# Fitting a minibinder to a Pseudomonas HEPN domain

How do you cover an oily patch of protein without stranding the charges around it? That is the problem posed by this site on an Apea-like HEPN domain-containing protein from Pseudomonas. Exposed phenylalanines lie among arginines, lysines and acidic side chains, which need either water or a polar partner.

The target sequence: MPQRDIEPLDLLAFEFFREFARCEYCLKISGFLTGSPRAPKANWTTFAQSIEQLFNEPGEQLADAIGYYLEHPPKKQIVGEEGLTWEQELPNHANVADLVLKLVCRVRNNLFHGGKFNGHWFEPQRSDDLLRAGLIILRSAISASPQVSQAYAGRAE

The starting design, a 92-residue minibinder: QDDDDDDDDELFDALFELFDIPPSPEAERYFLLLFIAMRNGGDHDEIEFAFEKLMEELEKQAKENNDEDQYSPIKIIFKKFYKAIQDEIKNQ

The predicted pose of the binder on its target:
Amino acid sequence: MPQRDIEPLDLLAFEFFREFARCEYCLKISGFLTGSPRAPKANWTTFAQSIEQLFNEPGEQLADAIGYYLEHPPKKQIVGEEGLTWEQELPNHANVADLVLKLVCRVRNNLFHGGKFNGHWFEPQRSDDLLRAGLIILRSAISASPQVSQAYAGRAE
Amino acid sequence: QDDDDDDDDELFDALFELFDIPPSPEAERYFLLLFIAMRNGGDHDEIEFAFEKLMEELEKQAKENNDEDQYSPIKIIFKKFYKAIQDEIKNQ
């Protein structure tokens, strides 16, 4: 392996990646499914509905994280007529919990789309803020669902 | 489907399936190195090395636990990941 310095932001991104993957798996085994039998996907919209009250009446830490995502929403890389570009429009959503969780999914998707910048962090402070707020959102959402938090705890062993 | 369904990258799908297998400390280390190599746009040799070491540790873990059910998913993940790397090489 080439010798590279591991940056604190790399460790934070890895923590987010693993937490997101664990949450996504737990949604699927808890019955929050969409897609097809051949390609099942986590259904973040039905999950958001199940924990919507948390997002309507958040504690201070979660409220700050939600606020950051709504004020500084992650962009989506798309293919336009002239090649790759960035979409700033918000995803379709049923409620604020759905919107915010879809923005967290967008952060996960951008982890490897942004890696095509030759591995350099492009806005390190913004990335740090999005990752930290995203972890708060994910952990709060998981804790609010008895089914998903039970699956999450069982996977720890 | 939602407009957030457009991320069909088989490489990401394969990585997410790895989480279904609880890693040993050494497997966790190679998982981190794999993640960093992929983030940095690393050369395919770096990615392939970290992936192969991760698979070796997961296979060792499955054999030590006499858990052939874990071993079969590991083979499927390996095939998906290897195909995704070969496809990326063709695009360069």

Binder helices 1 and 2 initially cover the target's F14, F17 and F112, while helix 3 reaches its R4. Each trial makes substitutions in the parent, the best design so far. All structures and binding effects here are computed from a model of the interface, not measured.

## Helix 1 and its neighbours

What is the expected binding outcome of F16M/F19Y? Prediction: probably unchanged binding.

In helix 1, F16 only grazes the target's A21 and E24, whereas methionine settles against its F17 and A21. Y19 trades contact with target R22 for F17, R18 and A21, and hydrogen bonds to R18 and R155. The extra contacts bring no clear gain, so the parent stays.

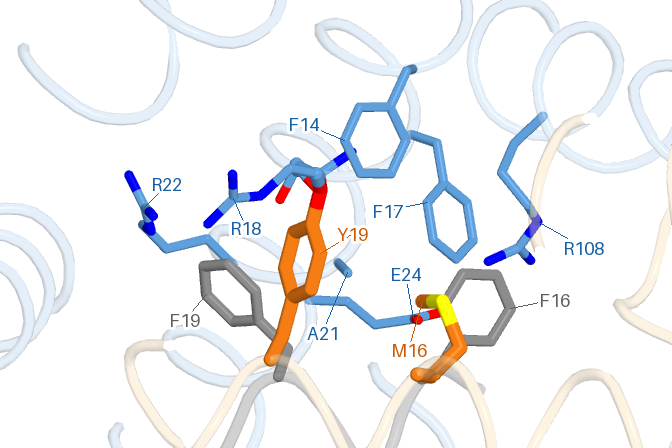
F16M/F19Y near target F17, R18, A21 and E24, with old side chains in gray, new ones in orange and target residues in blue. Here and below, any dashes link polar atoms that lie close in one sampled model; the discussion ignores those that don't recur across predictions.

Would F19Y/E28W hurt how this binder sticks to the target? Prediction: no, likely no real effect.

Y19 keeps the contact with target R22 and hydrogen bonds to the backbone of R18. In helix 2, W28 lies against target F14 and R18 but gives up the glutamate's salt bridge to R18. Binder E88 also gains a hydrogen bond to target H113. Gains and losses may cancel, and neither substitution is kept.

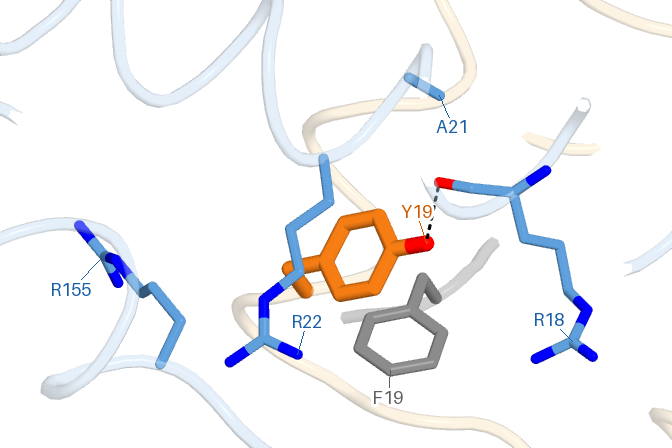
F19Y beside target R18, A21 and R22, with the old binder laid onto the new pose.

What's the binding outcome of F16Q/G42A? Prediction: an improvement.

Q16 replaces a poorly engaged ring with an amide that hydrogen bonds to target E24, a plausible fit for this polar edge. Loop position 42 goes from no steady contact to brushing target R4. The binder also repositions, bringing its L15 against target F112 and its D4 into a salt bridge with target R106. Credit can't be divided here, and both substitutions enter the new parent.

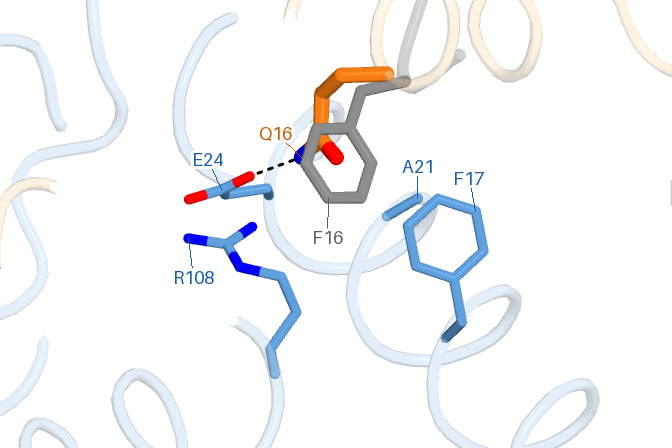
F16Q near target F17, A21, E24 and R108.

## Across the aromatic face

What is the expected binding outcome of A37F/R39S? Prediction: probably diminished binding.

F37 leans on target R4, which alanine hardly reached. But the binder's R39 had hydrogen bonded to the backbone of target L111 and rested along L111, F112 and W121. Serine is too short to do the same. That loss is a likely explanation, although the paired substitutions leave it unproven. The parent stays.

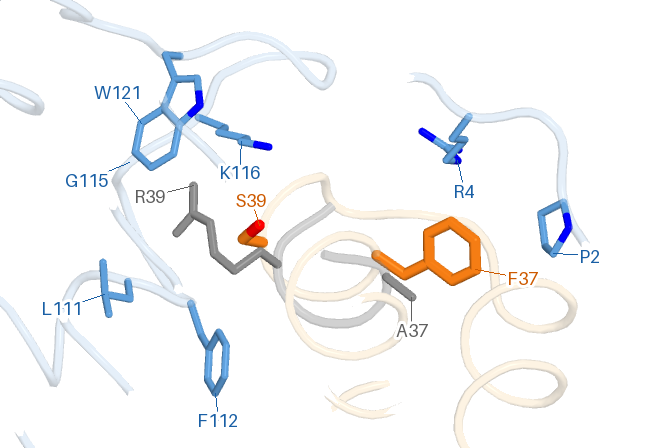
A37F/R39S with target R4, L111, F112 and W121.

Would F19W/F35K hurt how this binder sticks to the target? Prediction: yes, it's expected to hurt badly.

In the parent, F19 touches target F14, F17, R18 and A21, while F35 nestles among A13, F14, F17, L111 and F112. The variant can't be placed reliably, so there are no new contacts to interpret. Burying lysine's charge in that oily centre would be costly, and the larger tryptophan may also crowd its site. Both are dropped.

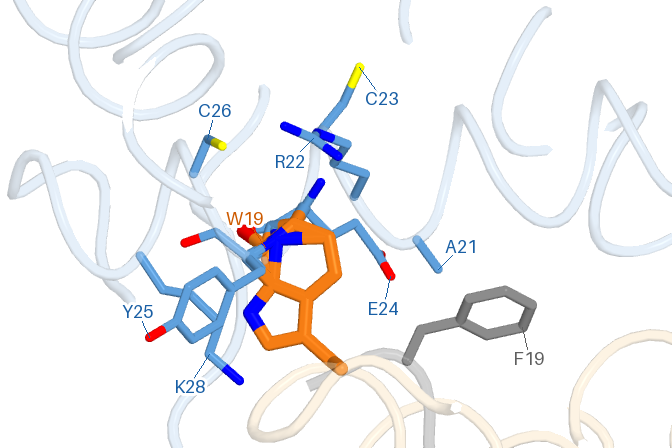
F19W near target A21, R22, E24 and Y25.

What's the binding outcome of D20N/N40H? Prediction: a gain over the parent.

N20 retains the aspartate's contact with target Y25 and adds R155. At the other end of the interface, N40 only skimmed target R4, K116 and G119, whereas H40 hydrogen bonds to target D10. Binder I36 also reaches R4, while binder D4 loses its salt bridge to R106. Histidine's new polar partner could explain the gain, but neither substitution is tested alone. Both carry forward.

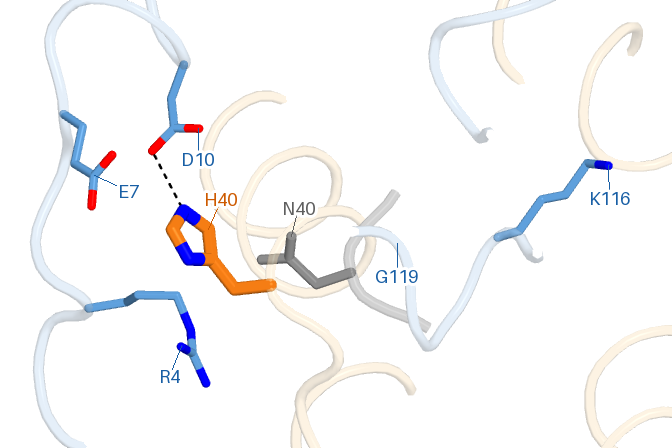
N40H near target R4, D10 and G119.

What is the expected binding outcome of L32M? Prediction: probably weaker binding.

Leucine and methionine both touch target L11 and F14 from helix 2, so local contacts don't explain the decline. Farther away, binder F19 loses target F14 and its backbone hydrogen bond to R155, and Q16 leaves A21. Branched leucine may hold the arrangement more firmly than flexible methionine. L32 stays.

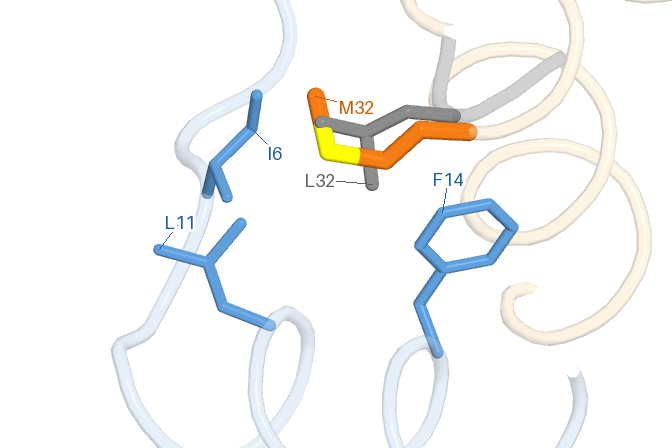
L32M against target I6, L11 and F14.

Would F31L hurt how this binder sticks to the target? Prediction: no, it should help, actually.

In helix 2, F31 touches target F14 and F17, while L31 touches only F14. Losing a contact doesn't explain an improvement. One possibility is that a smaller hydrophobic side chain eases crowding among the surrounding rings. F31L joins the parent.

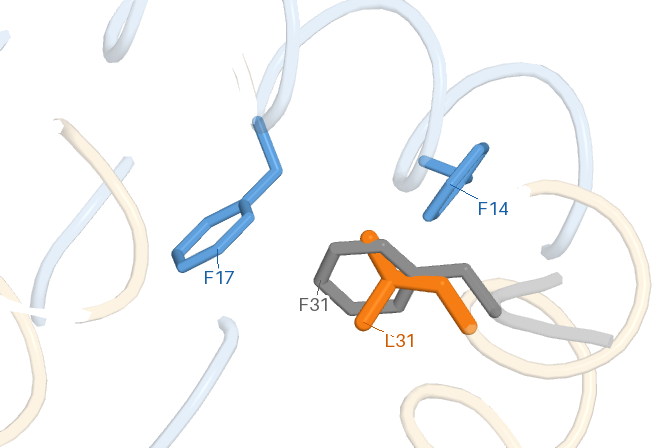
F31L beside target F14 and F17.

What's the binding outcome of M38L? Prediction: a large reduction.

M38 extends from helix 2 to rest against target F112, which leucine scarcely reaches. The binder shifts, losing the salt bridge from its D9 to target K41 and the contact from its Q16 to target Y25. Methionine's longer, unbranched chain seems to supply reach that a similarly oily residue cannot. M38 is retained.

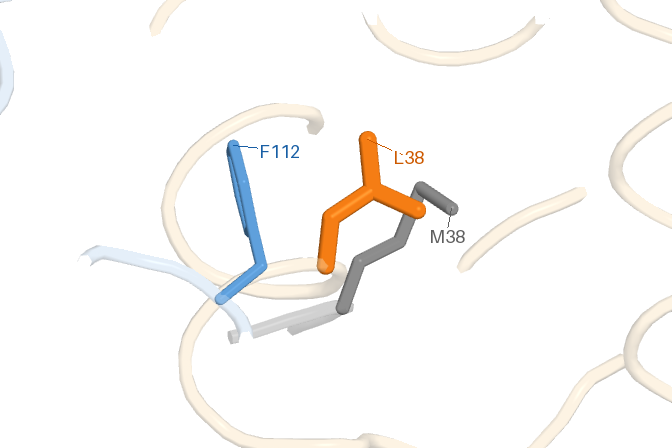
M38L beside target F112.

What is the expected binding outcome of R29Y/L32G? Prediction: probably much weaker binding.

Neither arginine nor tyrosine at binder position 29 holds a steady contact. Glycine at 32 removes the side chain covering target L11 and F14, and can also destabilize a helix. The binder moves, and its F19 loses target F14 and F17. Together with L32M, this suggests a preference for leucine, though R29Y may contribute. The parent is unchanged.

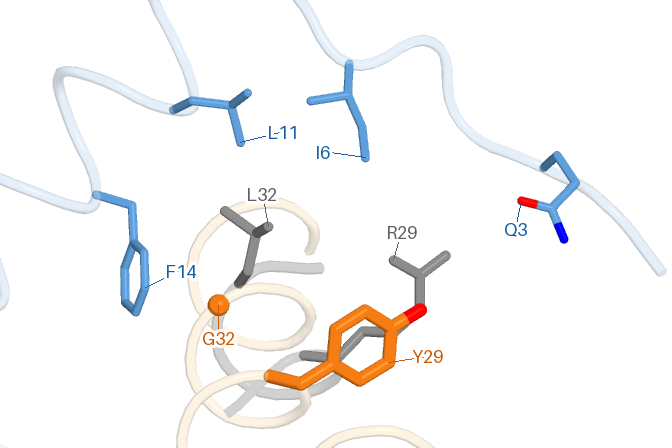
R29Y/L32G with target I6, L11 and F14.

## The charged rim and the loops

Would E28K hurt how this binder sticks to the target? Prediction: yes, it's expected to weaken binding.

The binder's E28 touches target F14 and forms a salt bridge with R18. Lysine keeps the F14 contact but puts a positive charge beside that arginine, and the binder shifts. Tryptophan was tolerated here alongside F19Y in an earlier parent, so repulsion may matter more than the missing salt bridge. E28 stays.

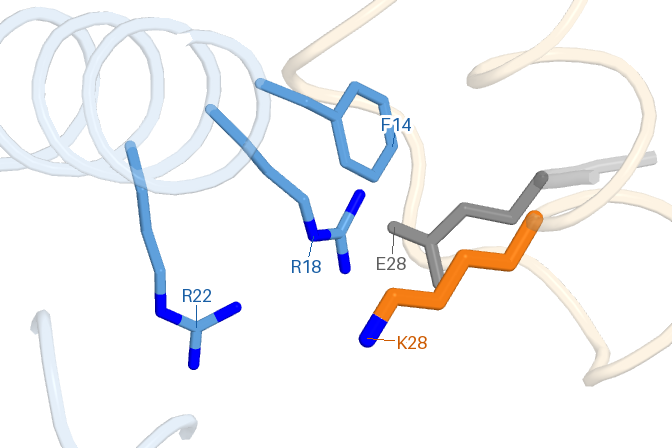
E28K near target F14, R18 and R22.

What's the binding outcome of E46I? Prediction: a steep drop.

From helix 3, E46 forms a salt bridge with target R4. Isoleucine can't pair with that charge and makes no lasting target contact. The binder settles differently, losing contacts with target K41, F112 and Y25 through its D9, L11 and Q16. This peripheral charge pair appears to help position the whole binder, and E46 is kept.

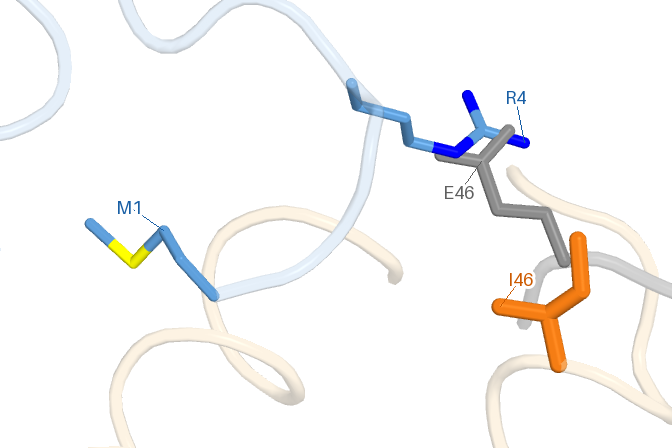
E46I near target M1 and R4.

What is the expected binding outcome of P22R? Prediction: probably diminished binding.

P22, in the loop between helices 1 and 2, has no steady target contact. Arginine reaches target E157 and hydrogen bonds to the backbone of G154. Meanwhile, binder F19 loses target F17, and binder E28 loses its packing against F14 and R18. Proline's rigidity may help align the helices, so its value could be indirect. It remains in the parent.

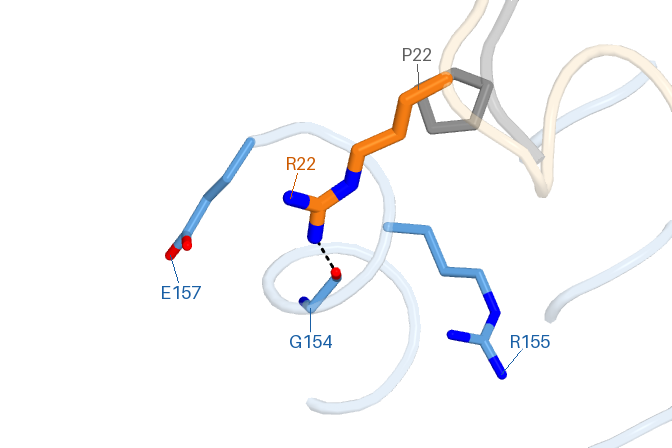
P22R near target G154, R155 and E157.

Would D9L/F19Y hurt how this binder sticks to the target? Prediction: yes, binding should weaken.

In helix 1, leucine gives up D9's salt bridge and only brushes target K41. Y19 keeps target R18 and A21 and gains a backbone hydrogen bond to R155, but leaves F14 and F17. Either the lost charge pair or the reduced aromatic contact could be responsible. Neither substitution is adopted.

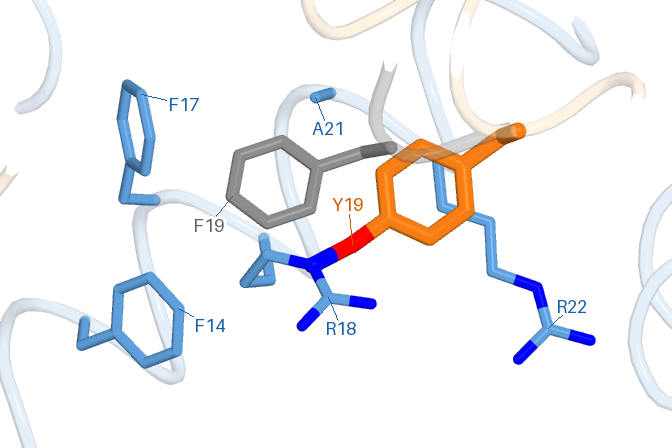
F19Y among target F14, F17, R18 and A21.

What's the binding outcome of A42S? Prediction: a reduction.

The binder's loop alanine lightly touches target R4, and serine has no consistent contact. So small a local difference doesn't readily explain the result. Binder D9, L11 and Q16 also lose their contacts with target K41, F112 and Y25, which suggests that this loop influences how helix 1 sits. A42 stays.

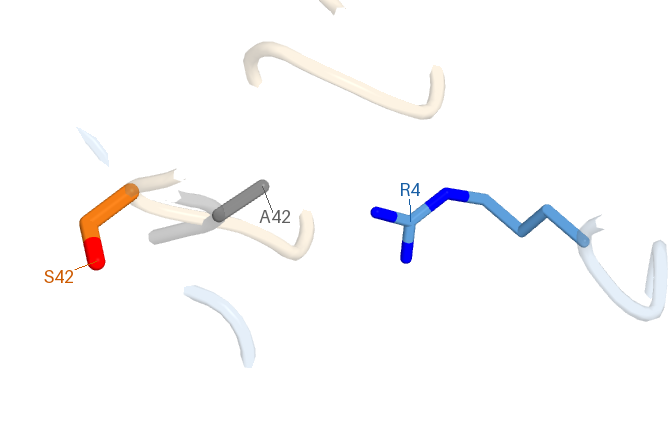
A42S beside target R4.

What is the expected binding outcome of D5I/F19Y? Prediction: probably weaker binding.

Near the binder's N terminus, D5 has no steady partner, while I5 finds target W44 and K102. Neighbouring D4 gains a salt bridge to target R106. However, Y19 retains only R18 of phenylalanine's partners, and binder D9 loses target K41. The new peripheral contacts apparently don't offset these losses, so the parent stands.

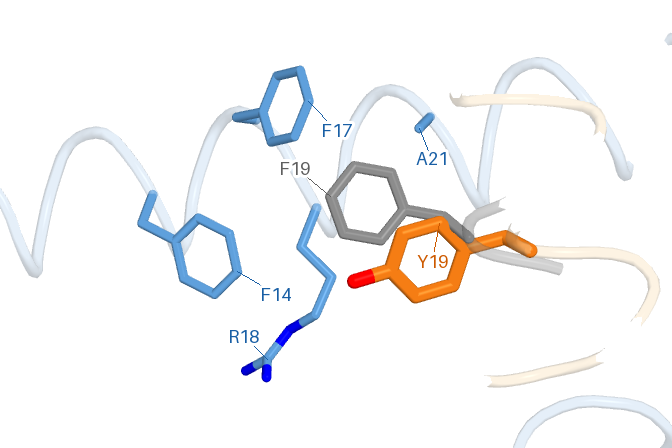
F19Y with target F14, F17, R18 and A21.

## The assembled interface

The best design overall carries F16Q/D20N/F31L/N40H/G42A. It is predicted to bind far better than the starting design, and its interface is modelled with confidence.

Its sequence: QDDDDDDDDELFDALQELFNIPPSPEAERYLLLLFIAMRHGADHDEIEFAFEKLMEELEKQAKENNDEDQYSPIKIIFKKFYKAIQDEIKNQ

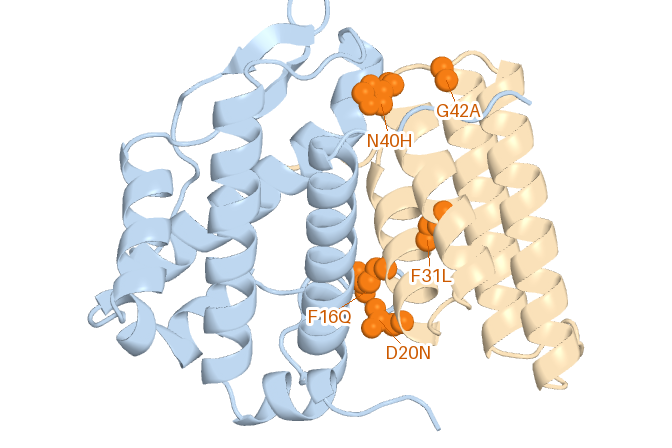
The final complex, with the target in pale blue, the binder in pale orange and side chains that differ from the start as orange spheres.

What does this target want? The predictions favor a closely fitted hydrophobic centre. Binder F12, L15, F19, L31, L32 and F35 cover the target's F14 and F17, while binder L11, F12 and M38 meet F112. Shape matters: leucine beats phenylalanine at 31 and methionine at 32, yet methionine is strongly preferred to leucine at 38. Tyrosine at 19, always tried with another substitution, never produces a predicted gain.

Around that centre, the predictions favor matched polar partners. Binder E46 pairs with target R4, E28 with R18, and D9 with K41. Binder Q16 hydrogen bonds to target E24 and K28, H40 to D10 and the G119 backbone, and R39 to the L111 backbone. In the binder's loops, P22 and A42 are worth keeping despite their minimal contact.

The predictions argue against putting charge into the aromatic centre, placing a positive side chain beside target R18, removing the acid opposite R4, or trading central packing for extra contacts at the edge.